# Fitting a helical minibinder to a metallo-beta-lactamase domain

How can one small protein cover oily side chains while accommodating the charged and polar groups beside them? Burying a nonpolar surface is generally favorable, but burying a polar group costs it its bonds to water. Our target, a metallo-beta-lactamase domain-containing protein from Bacillariophycidae, poses this problem where a partly aromatic helix meets a loop of mixed character. The binder is a 63-residue minibinder. All structures and binding outcomes here are computed predictions, not measurements.

Target sequence: MRSLARRIPIRGYDVAVQSCGPLGCNLYALTCLATREAAIIDPSFTNPAEYSLLQKYMEGTSVKQILLTHGHPDHVIGVADCAQQWPDATIALHPWEDENYSEACHLGPFFGLNMPEKLPKPTCSLSDGDVIAVGSSIRLRVVHTPGHAPGHVAFVDEQDGSAVIWGGDLLFRGSVGRTDFPNASSEDLLVSLVRLYDLFADESIVLSGHTTPTTLGTEEQFNVFVHKALSMSKKGIVRGAEA

Starting binder: DDDDDDDDDDEIISRIQKELAKLFLKAVKLSKKMEEEGADEDDIKKAKKIARKIRELMELLPF

A model of the two together, with the target as the first chain:
Amino acid sequence: MRSLARRIPIRGYDVAVQSCGPLGCNLYALTCLATREAAIIDPSFTNPAEYSLLQKYMEGTSVKQILLTHGHPDHVIGVADCAQQWPDATIALHPWEDENYSEACHLGPFFGLNMPEKLPKPTCSLSDGDVIAVGSSIRLRVVHTPGHAPGHVAFVDEQDGSAVIWGGDLLFRGSVGRTDFPNASSEDLLVSLVRLYDLFADESIVLSGHTTPTTLGTEEQFNVFVHKALSMSKKGIVRGAEA
Amino acid sequence: DDDDDDDDDDEIISRIQKELAKLFLKAVKLSKKMEEEGADEDDIKKAKKIARKIRELMELLPF
């Protein structure tokens, strides 16, 4: 686990990341420094060595939330182990991911993942606009961002006009989440990208489910998928064409 | 002679990507159903191999 706290504009909590498994899926751990209450976003660990690093990081904490951006196998592979180790933790997922989540253990082996026999049922249904509170310092807005998956969400720490966005598989450094699966939608992905840029400033940091950290401003400048989304938006056209 | 091949090629590639993904998930679902119904283990392995080959084809296409 590698701390990101000195690299991102957060206050009162620590953020650590680990890239896990053959798909390079990023696991994030958030710890309130005052209360030692913690959250895990997308427990992607695939083996005992990766899990041991998370367990070491979580020593002396009280894990309250297991937060899932969506129900795909690489993002949920560790949920069963986490639920057993931290039985009081909420397992939070958008209900439109129920199909993806229920199929994850069967699908994962085809992507090289050694899945558990089954996953525990989510204990909390996420909705757009929900605020997840962990300890005294962690407040994450849930933003429904369909496209890659029908119930995909981002978790957002809002700052003064900027944000830190745990964006899952919406937006990557130089790319976006794939939309070829039947329950995905390329049109919804573009709408979700436009909404993300409408809500948050260019300085906002994206901590994605794969790849490395980026900003909305960087991806606006260099990401062809973002260019496509913003050029198709009436808001983007109005901003570009208002002269 | 069709001088707008670029746009047509992108749409065709996108359709192929979506059709391969559908076929992949059907093959995965078939292998799951075969396991639940107690089918022969060699037949289950063949069904899973077919699903993996389809996944390999999906990886040849750009996203």

Residues numbered up to 63 below belong to the binder, and higher numbers to the target. Each step is compared with the parent sequence, the best design up to that point.

## 1. V28A and F63Q

Val28, in the binder's first helix, rests on target Phe110, while the terminal Phe63 lies against target Arg178. Introducing V28A and F63Q increases the predicted affinity, and this variant becomes the parent sequence.

Ala28 keeps the Phe110 contact and adds a backbone hydrogen bond to His106. Gln63 stays against Arg178, and binder Leu25 now reaches Leu107. The smaller alanine may let the helix settle closer, though the two substitutions cannot be credited separately.

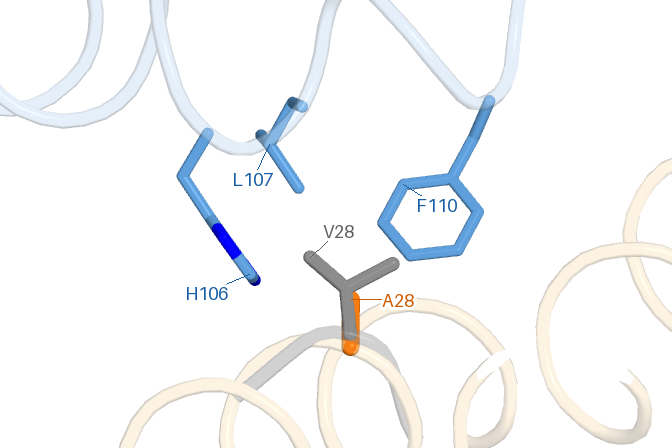
V28A beside target His106, Leu107 and Phe110, with the old side chain gray, the new one orange and target residues blue. Each close-up shows one of several predicted models, with close polar atoms joined by dashes; the discussion ignores those that don't recur across predictions.

## 2. A21P, F24Y, L25Q and R52P

Ala21 touches target Asp180 and Phe181; Phe24 sits among Leu107, Phe110, Phe111 and Phe181; Leu25 meets Leu107, Phe181 and Pro182; and Arg52, in the second helix, leans on Phe110. One would expect this variant to bind far more weakly than the parent sequence, which we keep.

No reliable bound arrangement emerges. Two prolines probably disrupt the helices, and added polarity at 24 and 25 may compound the damage.

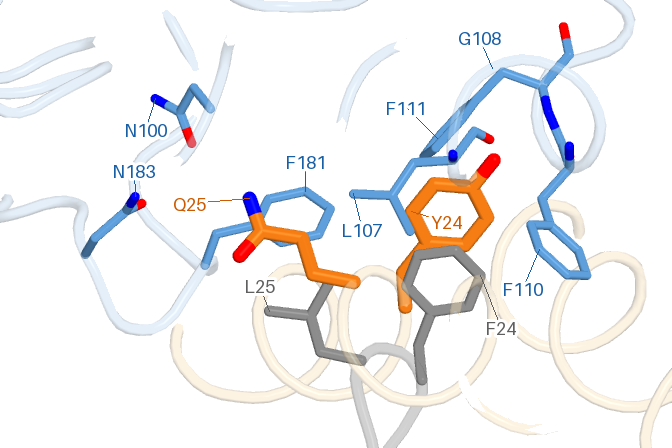
F24Y and L25Q laid onto the parent's pose, with target residues including Leu107, Phe110, Phe111 and Phe181.

## 3. L25Y and M58S

Leu25 and the second helix's Met58 both contact target Phe181. When it comes to L25Y with M58S, predicted binding gets much worse, and both are discarded.

Tyr25 keeps leucine's partners, but Ser58 makes no lasting contact, and binder Ala21 and Phe24 lose Phe181. Uncovering that ring is a likely cost, though either substitution could contribute.

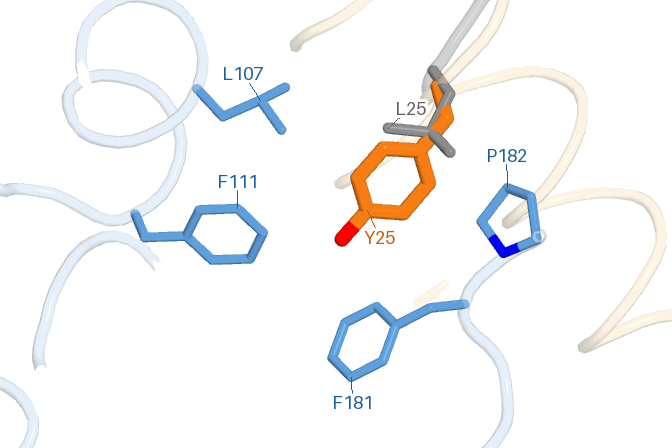
L25Y with target Leu107, Phe111, Phe181 and Pro182.

## 4. Q17K, R55L and E59D

Gln17 grazes target Asp180. Arg55 lies on Phe110 and Phe111 and hydrogen-bonds to the Phe110 backbone, while Glu59 has no regular partner. The predicted effect of these substitutions is favorable, and all three are carried forward.

Lys17 rests against Asp180, Leu55 covers both rings, and Asp59 just reaches Arg178. Binder Gln63 now hydrogen-bonds to Ser175 and the Val176 backbone and touches Phe225. Complementary charges and a nonpolar cover for the rings plausibly outweigh the losses: arginine's hydrogen bond, the Ala21 contact with Asp180, and the salt bridge from binder Lys32 to Glu103.

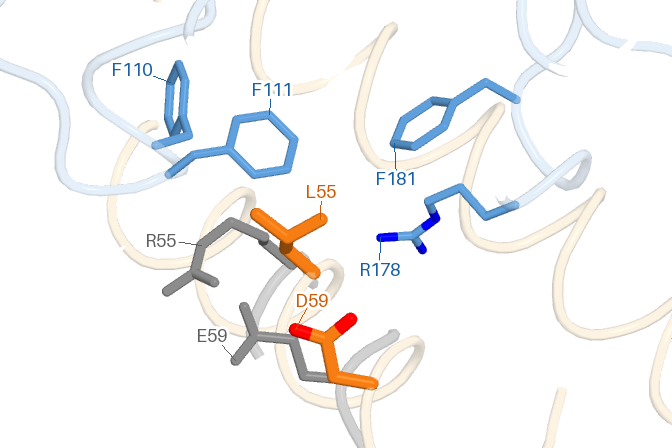
R55L and E59D with target Phe110, Phe111, Arg178 and Phe181.

## 5. K22R, A28L, K48L and Q63D

Lys22 brushes target Pro182, Ala28 and the second helix's Lys48 touch Phe110, and Gln63 bonds to Ser175 and Val176. Introducing these substitutions sharply decreases the predicted affinity, so none is kept.

The binder can no longer be placed with confidence. Leucine may crowd position 28, and aspartate lacks glutamine's reach and side-chain hydrogen-bond donor.

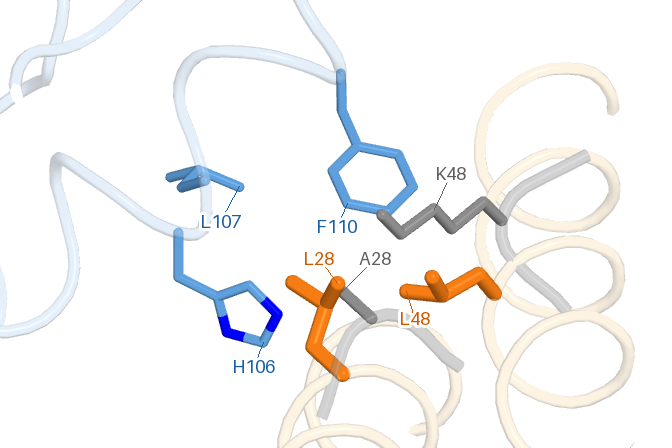
A28L and K48L with target His106, Leu107 and Phe110.

## 6. L25Y and M58S

This pair returns in the current parent sequence, where Leu25 and Met58 still touch target Phe181. One would expect the variant to bind much more weakly, and it is dropped.

This time the bound position is itself uncertain. The substitutions from step 4 apparently cannot compensate for the pair.

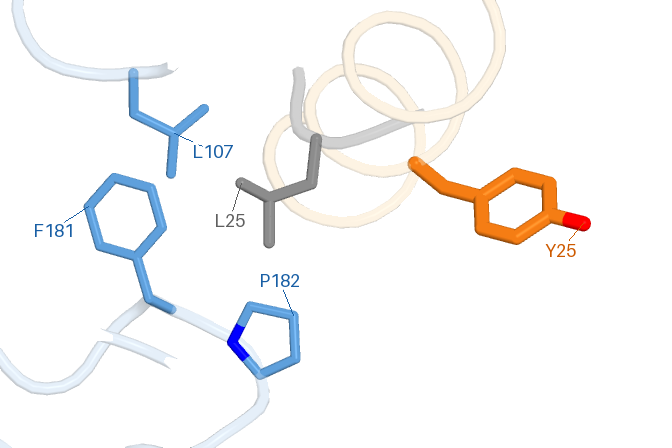
L25Y laid onto the parent's pose, with target Leu107, Phe181 and Pro182.

## 7. K17E, K32Q and K48L

These lysines contact target Asp180, His106 and Phe110, respectively. When it comes to replacing all three, modelled binding gets far worse, and the lysines stay.

There is no dependable complex to inspect. Glu17 may repel Asp180, and Gln32 gives up a positive charge near Glu103.

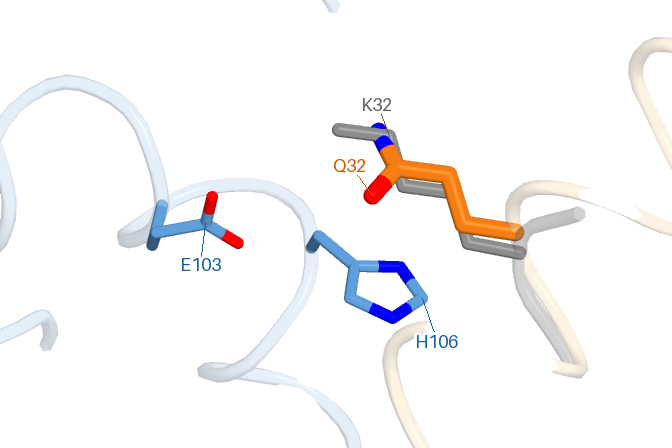
K32Q with target Glu103 and His106.

## 8. A21Q, K32I and K48H

Ala21 sits against target Phe181, Lys32 against His106, and Lys48 against Phe110. The computed effect on binding is strongly detrimental, so the parent sequence stands.

With no trustworthy placement, contacts cannot explain the result. Glutamine may be too large for position 21, but the lost lysines could also matter.

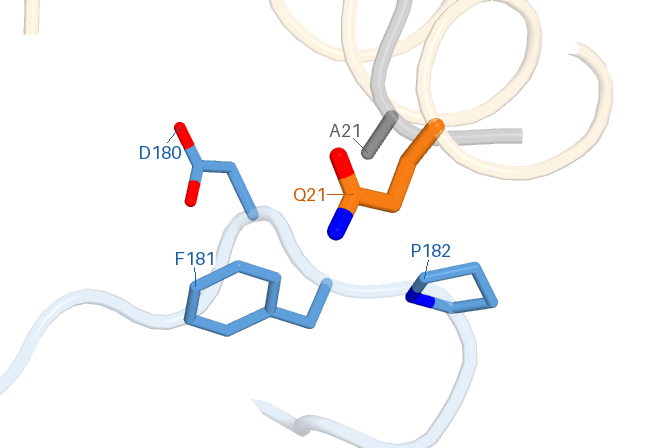
A21Q with target Asp180, Phe181 and Pro182.

## 9. K18E, L25R, K32R and K48E

Lys18 lies on target Asp180, Leu25 spans Leu107, Phe181 and Pro182, and Lys32 and Lys48 touch His106 and Phe110, respectively. Introducing this set greatly decreases the predicted affinity, and it is set aside.

Arg25 and Arg32 form salt bridges with target Glu99 and Glu103, and Glu48 still touches Phe110. However, Arg25 leaves Phe181 and Pro182, and Glu18 hardly meets the like-charged Asp180. The new salt bridges seem unable to repay a looser hold on the loop.

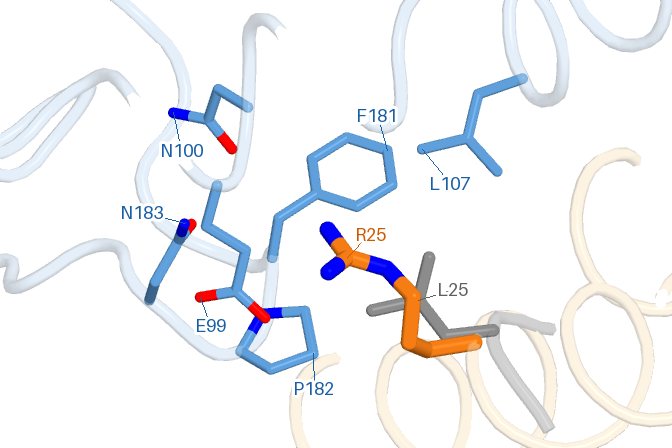
L25R with target residues including Glu99, Leu107, Phe181 and Pro182.

## 10. F24Y and A28V

Phe24 occupies the target's aromatic cluster, and Ala28 sits against His106 and Phe110. One would expect this variant to bind far more weakly, so neither substitution is retained.

No convincing bound structure results. Tyrosine may bury an unpartnered hydroxyl, and valine may undo the helix's close approach. Because the starting design accommodates Val28, valine alone is a doubtful explanation.

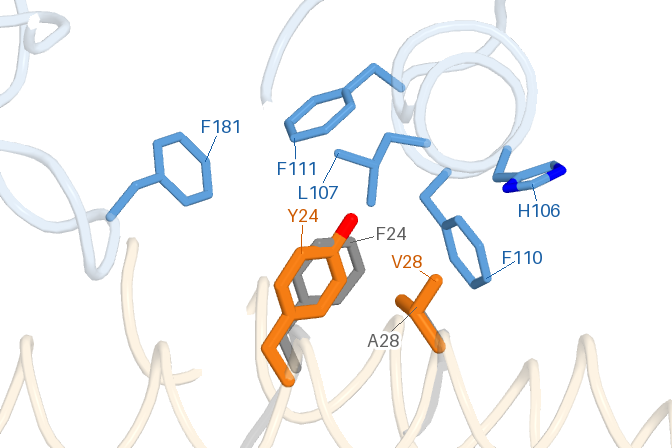
F24Y and A28V with target His106, Leu107, Phe110, Phe111 and Phe181.

## 11. R15K and E37A

Arg15 and Glu37, both in the first helix, make no persistent target contact. The predicted effect on binding is roughly neutral, and the parent sequence is unchanged.

Neither replacement engages the target, which probably explains the indifference.

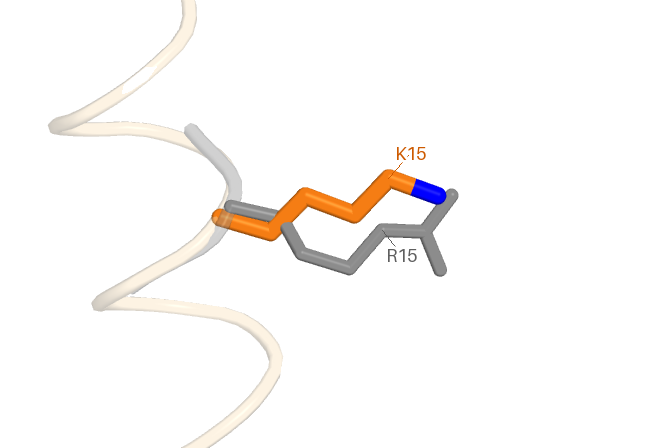
R15K, with no target residue near enough to draw.

## 12. K17L, F24Q, A28R and K48R

Lys17 contacts target Asp180, while Phe24, Ala28 and Lys48 all touch Phe110. Introducing these substitutions decreases the computed affinity by a wide margin, and none goes forward.

The binder's position is unresolved. Likely liabilities include losing the ring at 24 and forcing a long, charged side chain into alanine's place.

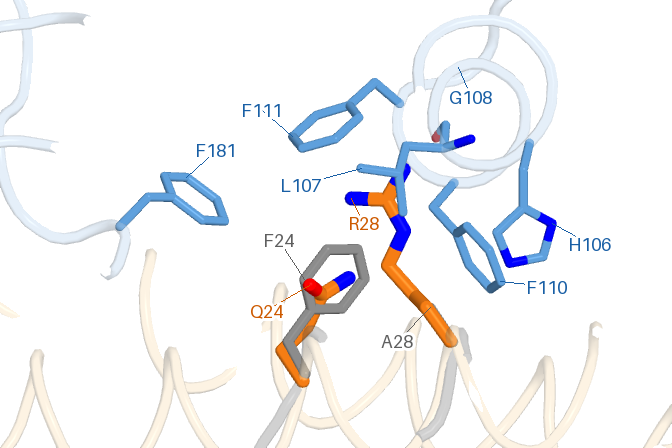
A28R and F24Q laid onto the parent's pose, with target residues including His106, Leu107, Phe110, Phe111 and Phe181.

## 13. A21G, L25Y, K26L and E56A

Ala21 touches target Phe181, and Leu25 meets Leu107, Phe181 and Pro182. Lys26 and Glu56 have no consistent target partners. When it comes to this combination, predicted binding gets better, and all four substitutions enter the parent sequence.

Tyr25 keeps leucine's partners, while Gly21 only skims Asp180 and Pro182. Binder Lys18 gains hydrogen bonds to the Thr179 and Phe181 backbones and a contact with Pro182. Recall that L25Y fares badly alongside M58S. Here Met58 remains, and glycine may make room for the loop to settle beside tyrosine, although no variant separates these explanations.

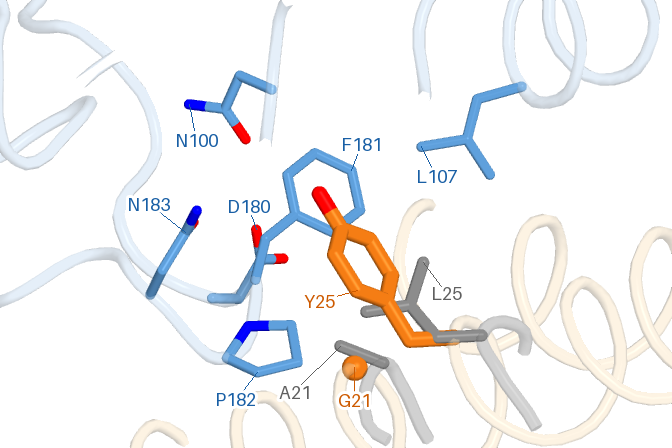
L25Y and A21G with target residues including Leu107, Asp180, Phe181 and Pro182.

## 14. K18D, K22S, Y25F and R52M

Lys18 hydrogen-bonds to the target backbone at Thr179, Phe181 and Ala184. Lys22 and Tyr25 touch Pro182, and Arg52 touches Phe110. One would expect this variant to bind much more weakly, so we keep the parent sequence.

Phe25 and Met52 preserve their predecessors' contacts, but Asp18 and Ser22 scarcely reach the loop, and binder Phe24 loses Phe181. The likeliest cost is at 18, where aspartate cannot donate lysine's hydrogen bonds and may repel Asp180.

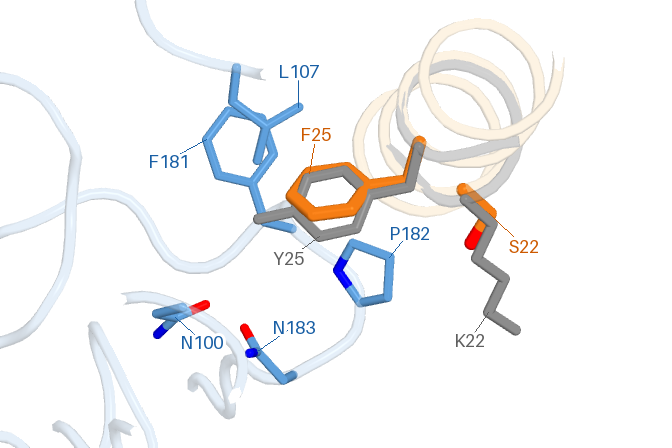
Y25F and K22S with target residues including Leu107, Phe181 and Pro182.

## 15. G21N, Y25M and S31Y

Gly21 lightly touches the target loop, Tyr25 spans Leu107, Phe181 and Pro182, and Ser31 grazes His106 and Phe110. The predicted effect is severely detrimental, and the substitutions are discarded.

Asn21 bonds to the Asp180 backbone and contacts Phe181 and Pro182, while Tyr31 meets Phe110. Yet Met25 loses Phe181, Lys17 loses a salt bridge to Asp180, and Lys18 loses its bonds to Thr179 and Phe181. Added bulk at 21 may push the loop away from these lysines.

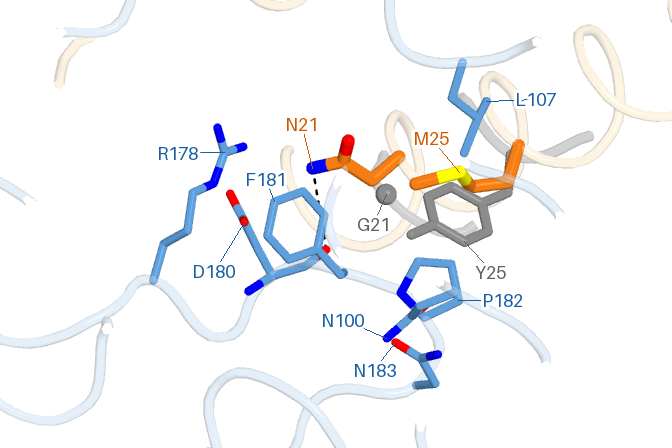
Y25M and G21N with target residues including Leu107, Asp180, Phe181 and Pro182.

## What this target wants from a binder

The best design comes from step 13 and is predicted, with a confidently modelled interface, to bind far better than the start. It carries Q17K, A21G, L25Y, K26L, V28A, R55L, E56A, E59D and F63Q.

Final binder: DDDDDDDDDDEIISRIKKELGKLFYLAAKLSKKMEEEGADEDDIKKAKKIARKILALMDLLPQ

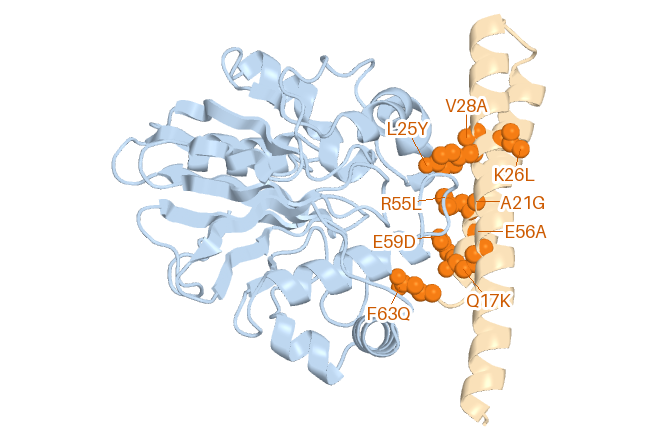
The final complex, with the target pale blue, the binder pale orange and side chains that differ from the start as orange spheres.

The predictions favor a nonpolar center, with binder Phe24, Tyr25, Leu55 and Met58 together covering target Leu107, Phe110, Phe111 and Phe181. Binder Lys48, Ala51 and Arg52 also border Phe110. Small residues appear best at 21 and 28, where the first helix approaches the target closely.

Around that center, they favor matched polar partners: binder Lys17 for Asp180, Lys18 for the loop backbone, Lys32 for Glu103, Asp59 for Arg178, and Gln63 for Ser175 and Val176.

Because substitutions come in groups, preferences at single positions remain inferences. With that caution, the predictions argue against helical prolines, acidic residues at 17 or 18, bulk at 21 or 28, added polarity at 24, a short polar residue at 58, and salt bridges gained at the price of contact with target Phe181.